# Shaping a nanobody against a mycobacterial anti-sigma factor antagonist

A methionine on one of the target's helices stood out in this binding site, offering a flexible, greasy side chain and a backbone available for hydrogen bonding. Around it lay other nonpolar residues, serines and charged groups. The target was an anti-sigma factor antagonist from Mycobacteriaceae, and the binder was a 122-residue nanobody.

Target sequence: MSTSRSGAMMNADNHGRDRRFRVIPRRDGDVVVLQVRGDLDALTAPTLGTHLDIALAGAPSVLIVDITDVEFLASAGISMLVETHRLTSRADISLRVVAEGPATSRPIRMMRIDEVIDLYATVDDAMAAQLP

Starting nanobody: EVQVVESGGGLVQPGGSLRLSCAASGFGSTFSKVIIGWYRQAPGNQHERVAIIFNNGIALYPDSVKGRFTISRDNAKNTGYLQMNSLKSEDTAVYYCATFLPGGTVDFTDYWGQGTQVTVSS

Predicted starting complex, target first:
Amino acid sequence: MSTSRSGAMMNADNHGRDRRFRVIPRRDGDVVVLQVRGDLDALTAPTLGTHLDIALAGAPSVLIVDITDVEFLASAGISMLVETHRLTSRADISLRVVAEGPATSRPIRMMRIDEVIDLYATVDDAMAAQLP
Amino acid sequence: EVQVVESGGGLVQPGGSLRLSCAASGFGSTFSKVIIGWYRQAPGNQHERVAIIFNNGIALYPDSVKGRFTISRDNAKNTGYLQMNSLKSEDTAVYYCATFLPGGTVDFTDYWGQGTQVTVSS
Repeated sequence: MSTSRSGAMMNADNHGRDRRFRVIPRRDGDVVVLQVRGDLDALTAPTLGTHLDIALAGAPSVLIVDITDVEFLASAGISMLVETHRLTSRADISLRVVAEGPATSRPIRMMRIDEVIDLYATVDDAMAAQLP
Repeated sequence: EVQVVESGGGLVQPGGSLRLSCAASGFGSTFSKVIIGWYRQAPGNQHERVAIIFNNGIALYPDSVKGRFTISRDNAKNTGYLQMNSLKSEDTAVYYCATFLPGGTVDFTDYWGQGTQVTVSS
């Protein structure tokens, strides 16, 4: 799996395809981590939605959505995180969002959506967190 | 250039209602991607988030106003609205409309209006 990013990848092979967008799930006990990479927008949000449905069906105690490697976070991505918060709250699942950077945590904090969604700088911080 | 202008503030008695408007111009076709938010500030406080509406109509409210305030938008008019019902003295503040065009760091922009005063007093 490639971890490289490149603006040069904006040729014909990239437009109209979600090849750079991916969701990488892993489970550690009752914790599910979804690592999200690429552009999270109206085109790609449904793919994240499918992974969220699978994760929530497993009834974890903690769901971590790591968007640190998201390069473009659009309204559809943010609204999906808000809706996920509502779902997890009703199911007594602790949603934790890992975001650090100008494309992700900065917009969320500027809109004050971090008052609803719990943000962490790293996956390790999110794994270690306790409910208040 | 993008401009955001609030209107509809004023003096109202407790229990009353006000409707604030947020007129946006200069977005052109990108208004359909915009997130609209209402924020308020009383003296000595930070901006408090009052309401956010996403372009798909999903809305978010803090507990302090949930059930009393409703955010809406009319994309054909490039306008957002905040309907405020059952107003309380603690709702007294300057209310600001903000528009956000999220994306990557170079594309993320926020535009704020000048604010409109809401005063709830008997």

That methionine, target M111, met the binder's I35, I52 and F100, drawn from the recognition loops CDR1, CDR2 and CDR3 respectively. The binder's framework also took part, with Y39 hydrogen bonding to the methionine's backbone and R49 forming a salt bridge with target E115.

Each round edited the current lead, meaning the best design up to that point. All structures and changes in binding were computed, and none was checked by experiment.

## Round 1: G103F

With G103F in CDR3, the modelled interface deteriorated sharply, and the starting design remained the current lead. The glycine had only grazed target F72, and the phenylalanine did no more despite its size. Glycine permits backbone shapes that other residues resist, so the edit may have strained the loop while offering nothing in return.

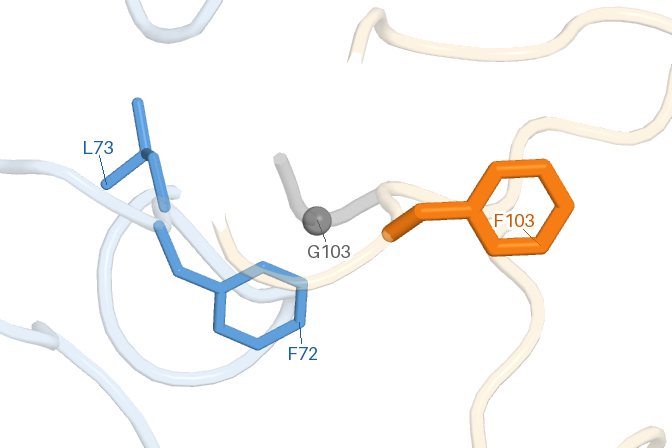
G103F beside target F72 and L73, with the old side chain in gray, the new one in orange and the target's residues in blue. These views use one predicted model apiece and draw its polar contacts as dashes; the text follows the consensus of the predictions, so the two can differ.

## Round 2: I52F

I52F, in CDR2, was predicted to impair binding severely and was dropped. The isoleucine had rested against target M111 and I113, whereas the variant could not be placed reliably on the target. Both side chains are hydrophobic, which suggests that the larger, rigid ring was the wrong shape for this space.

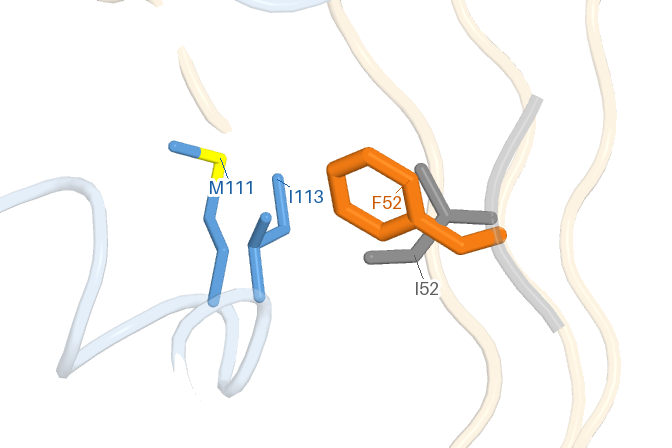
The I52F edit with target M111 and I113.

## Round 3: F54E

The CDR2 edit F54E was computed to be highly unfavorable, leaving the current lead unchanged. The phenylalanine had covered a largely nonpolar patch formed by target I78, S79, V82 and I113. No dependable pose emerged with glutamate, whose charge would probably be costly to bury on such a surface.

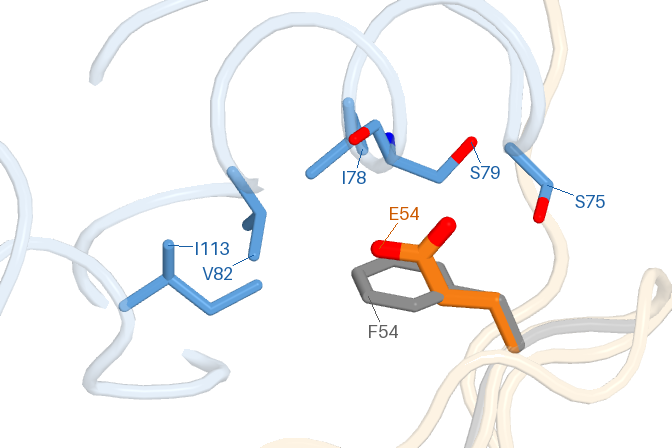
The F54E variant laid onto the earlier design's pose, with target S75, I78, S79, V82 and I113.

## Round 4: T105A

T105A in CDR3 was predicted to improve binding and became part of the current lead. Threonine had merely brushed target A103, but alanine settled against both P102 and A103 of the target. Elsewhere, binder F54 gained contact with target S75. Removing a branched side chain may have let the loop approach more closely.

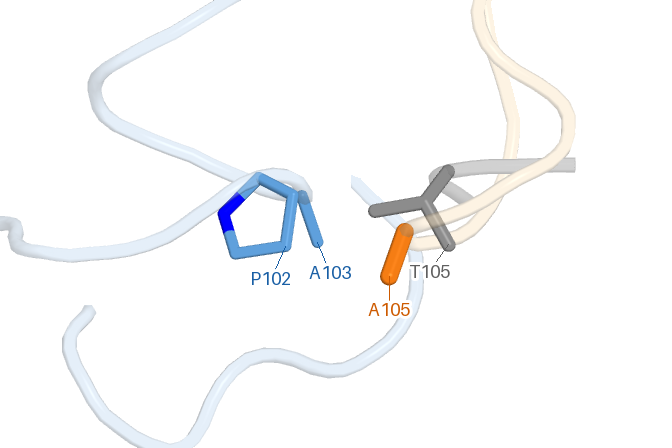
T105A next to target P102 and A103.

## Round 5: G103E

Placing G103E in CDR3 was predicted to destabilize the complex greatly, so the edit was discarded. Glycine had lightly touched target F72 and L73, while glutamate found no lasting partner. A charged residue had now fared as poorly as an aromatic one, hinting that the loss of glycine itself mattered.

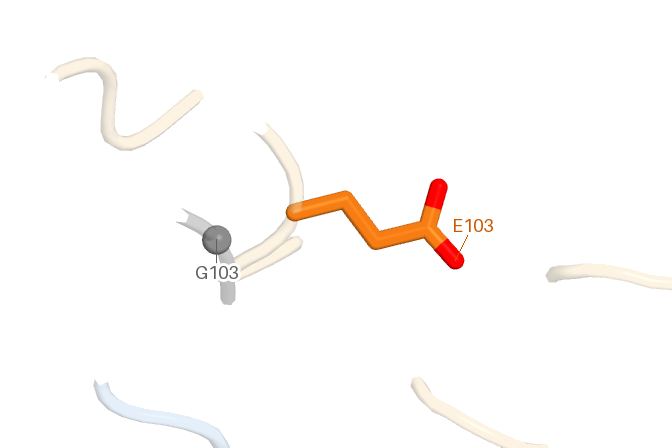
G103E with the old binder laid onto the new pose and no target residue near enough to draw.

## Round 6: N55D

The modelled interface improved with N55D in CDR2, which joined T105A in the current lead. Aspartate kept a hydrogen bond to target S75, although the asparagine's additional backbone bond disappeared, as did binder F54's contact with that serine.

The gains appeared in CDR3, where binder P102 reached target I78 and binder G103 formed a backbone-to-backbone hydrogen bond with target L73. Aspartate resembles asparagine in shape but carries a charge, and its benefit may have come indirectly, through a small adjustment in how the loops sat.

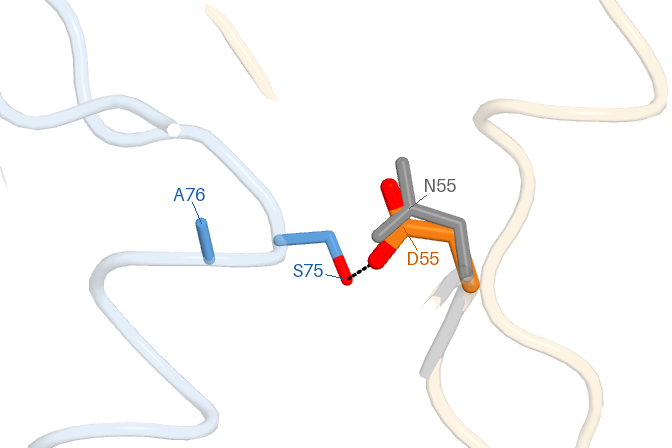
N55D alongside target S75 and A76.

## Round 7: F100N and G104N

Together, the CDR3 edits F100N and G104N were computed to be strongly unfavorable, and neither was kept. Position 100 gave up its packing against target M111 for a faint touch on S75. Position 104 stayed marginal, skimming target F72, L73, A74 and S75 instead of E71, F72 and A103.

The pose also shifted. Binder D55 switched its hydrogen bond from target S75 to S79, binder I35 lost target M111, and binder R49 lost its bond to the backbone of target R112. Stripping nonpolar cover from the methionine was a plausible cause, though neither edit was tested alone.

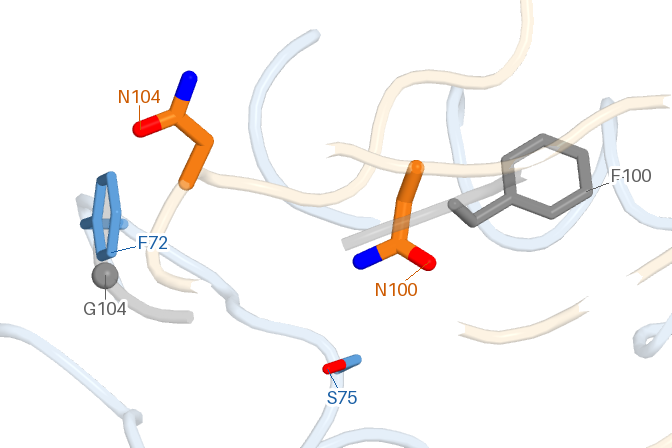
G104N and F100N with target F72 and S75, the old binder laid onto the new pose.

## Round 8: G103E

Tried again with D55 present, G103E was still predicted to impair binding heavily and was rejected. This time the CDR3 glycine had a backbone hydrogen bond with target L73 to lose, and glutamate replaced it with only a glancing contact on target F72. Binder P102 also left target I78, and a new contact between binder F108 and target M111 evidently did not compensate.

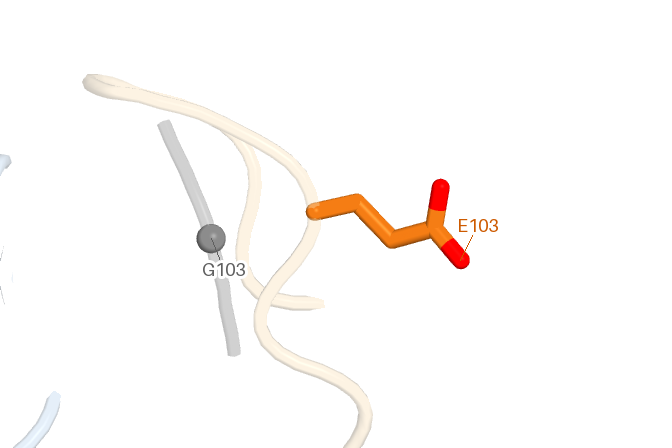
G103E, shown with the old binder laid onto the new pose and no target residue within drawing range.

## Round 9: I58L and D110L

Combining I58L in CDR2 with D110L in CDR3 made the modelled interface deteriorate markedly, and the current lead stood. L58 kept the contact with target E83 and added S79 and V82, while L110, like the aspartate, hardly reached target M110.

Although binder F100 gained target P107, CDR3 lost its backbone bond to target L73 and its contacts with target I78 and P102. Extra packing at an edited position can thus accompany losses elsewhere, and here the blame could not be assigned to either edit.

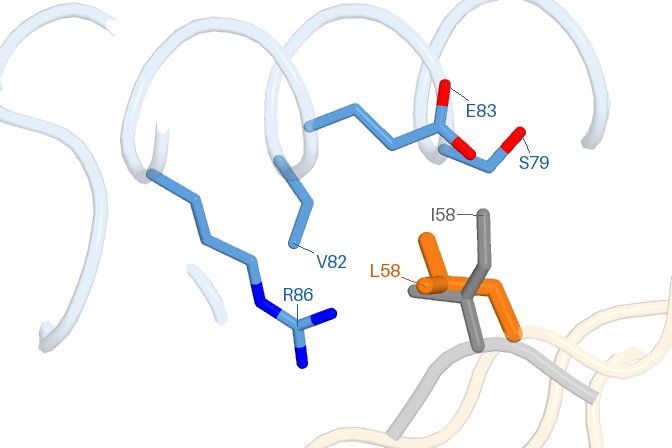
I58L among target S79, V82, E83 and R86.

## Round 10: A105T

The CDR3 reversion A105T was computed to be unfavorable, so alanine stayed. Its snug contact with target P102 gave way to loose touches on target E71, P102 and A103. This agreed with round 4 and supported the idea that a small side chain fitted better here.

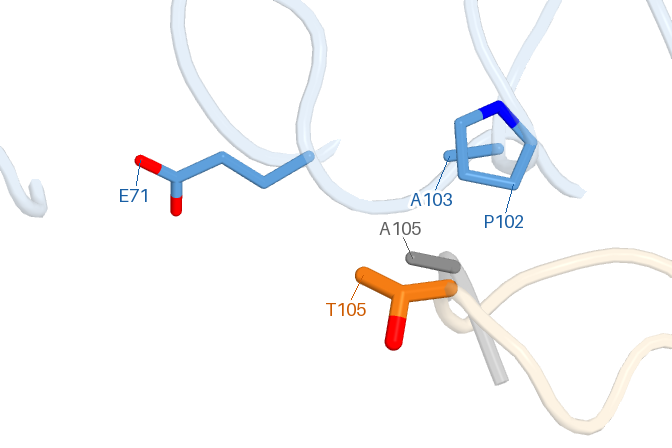
A105T near target E71, P102 and A103.

## Round 11: F54Y

F54Y in CDR2 was predicted to destabilize the complex severely and was set aside. Phenylalanine had lain against target I78, S79, V82 and I113, but the tyrosine variant had no trustworthy pose. Tyrosine adds only a hydroxyl group, so this result, together with F54E, suggested that the patch tolerated polar atoms poorly.

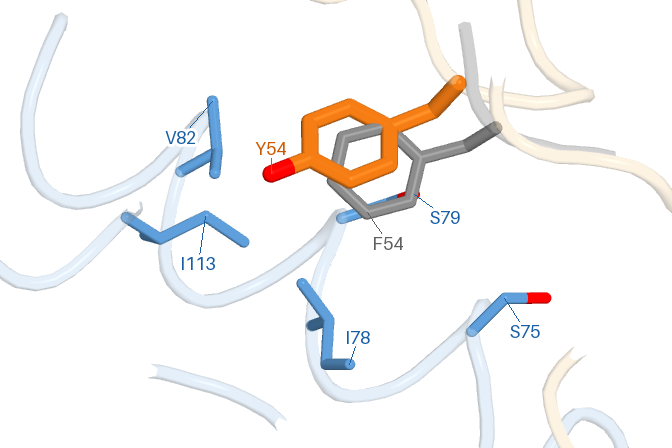
F54Y with target S75, I78, S79, V82 and I113.

## Round 12: G103W

The modelled interface deteriorated with G103W in CDR3, and glycine was retained. Tryptophan did lean on target F72, and binder F108 gained target M111, but the backbone bond to target L73 vanished along with binder P102's contact with target I78. Aromatic packing may have repaid part of the cost of replacing glycine, since this setback was smaller than the earlier ones at this position.

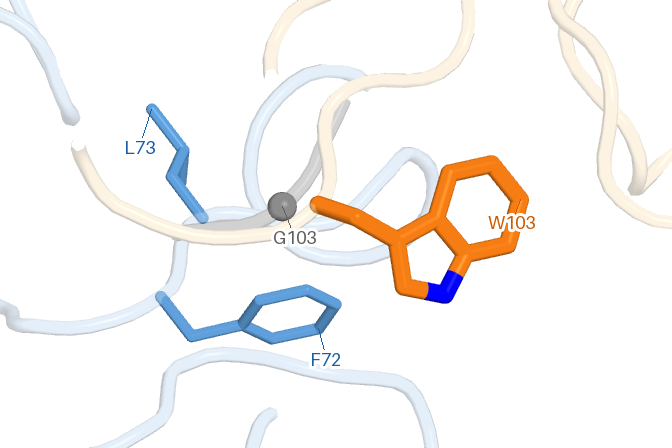
G103W beside target F72 and L73.

## Round 13: A105L

A105L, in CDR3, was predicted to impair binding and was not carried forward. Alanine had nestled against target P102, whereas leucine held no consistent contact, and binder G103 lost its bond with target L73. Because both polar threonine and nonpolar leucine trailed alanine, size seemed the likelier constraint.

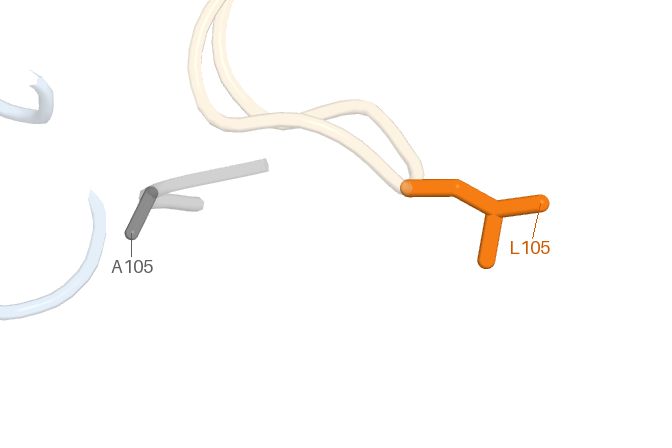
A105L with the old binder laid onto the new pose and no target residue close enough to show.

## Round 14: I35T

The CDR1 edit I35T was computed to be very unfavorable, and the current lead was kept. Isoleucine had pressed against target S75 and M111. Threonine hydrogen bonded to the serine but let go of the methionine, which binder P102 now contacted. The new polar bond was apparently a poor substitute for the original hydrophobic fit.

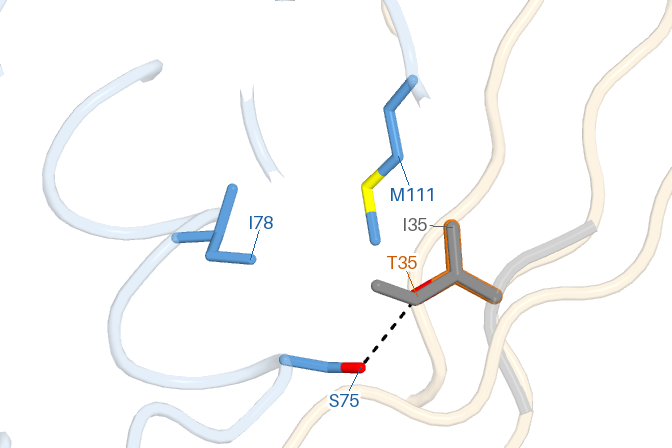
I35T with target S75, I78 and M111.

## Round 15: F108V

F108V in CDR3 was predicted to destabilize the complex and was dropped. Valine met the same target residues as phenylalanine, P107 and M110. Binder D107 gained a salt bridge with target R106 and binder F100 reached target M110, while binder A105 lost target P102. These contacts did not clearly explain the result, although valine would be expected to bury less surface.

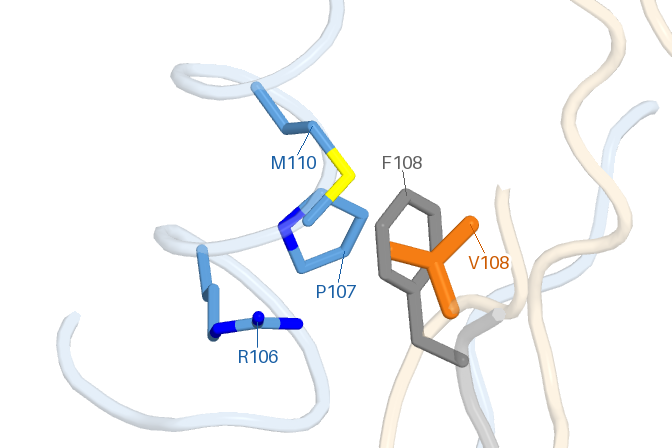
F108V near target R106, P107 and M110.

## Round 16: F100Y and G104R

With F100Y and G104R in CDR3, the modelled interface improved, and both edits entered the current lead. Tyrosine preserved the aromatic contact with target M111, extended it to M110 and hydrogen bonded to the M110 backbone. Where glycine had only skirted target E71, F72 and A103, arginine lay along F72 and formed a salt bridge with target D39, though it also approached the like charge of target R20.

Binder P102 exchanged target I78 for F72, and binder G103 lost its bond with target L73, so that bond was not indispensable. Both edits added plausible interactions, and their contributions could not be separated.

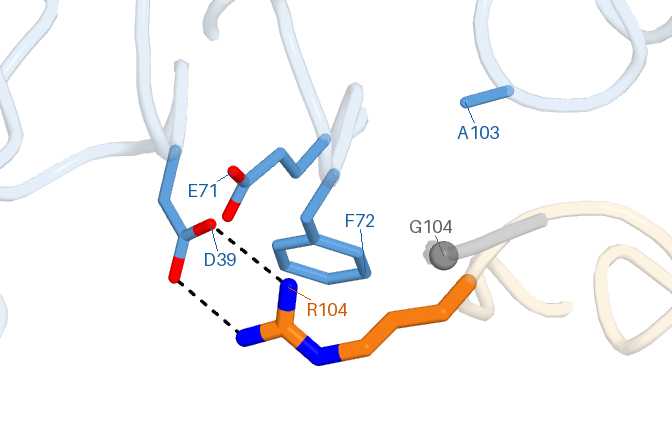
G104R with target D39, E71, F72 and A103.

## The resulting design

The best design overall carried N55D, F100Y, G104R and T105A, and it was predicted to bind far better than the starting nanobody.

Final sequence: EVQVVESGGGLVQPGGSLRLSCAASGFGSTFSKVIIGWYRQAPGNQHERVAIIFDNGIALYPDSVKGRFTISRDNAKNTGYLQMNSLKSEDTAVYYCATYLPGRAVDFTDYWGQGTQVTVSS

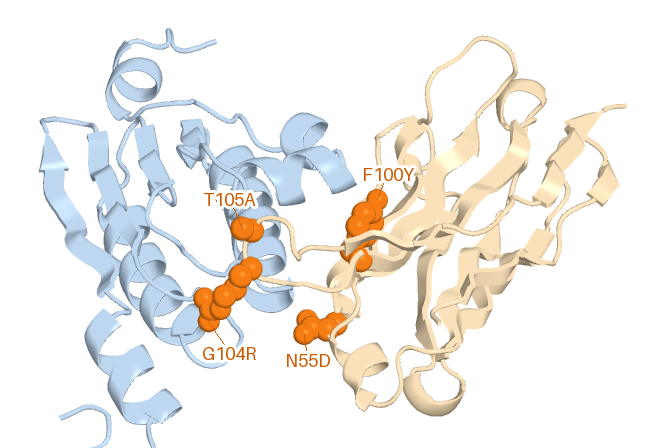
The whole final complex, with the target in pale blue, the binder in pale orange and the side chains that differ from the start as orange spheres.

## What this target wants from a binder

The predictions favored a closely fitted hydrophobic core. Binder I35, I52 and an aromatic residue at position 100 surrounded target M111, binder F54 covered target I78, V82 and I113, and binder F108 lay against target P107 and M110.

Polar contacts bordered that core. Binder D55 and N56 bonded to target S75 and S79, while the unedited framework residues Y39, H47 and R49 held target M111, R112 and E115. In CDR3, the models preferred glycine at 103, a small alanine at 105, and Y100 paired with an R104 that reached target D39.

The computed outcomes argued against polar replacements at binder positions 35 and 54, even a single added hydroxyl on F54. They also disfavored extra bulk at 52, 103 or 105, and trimming the ring at 108 to valine.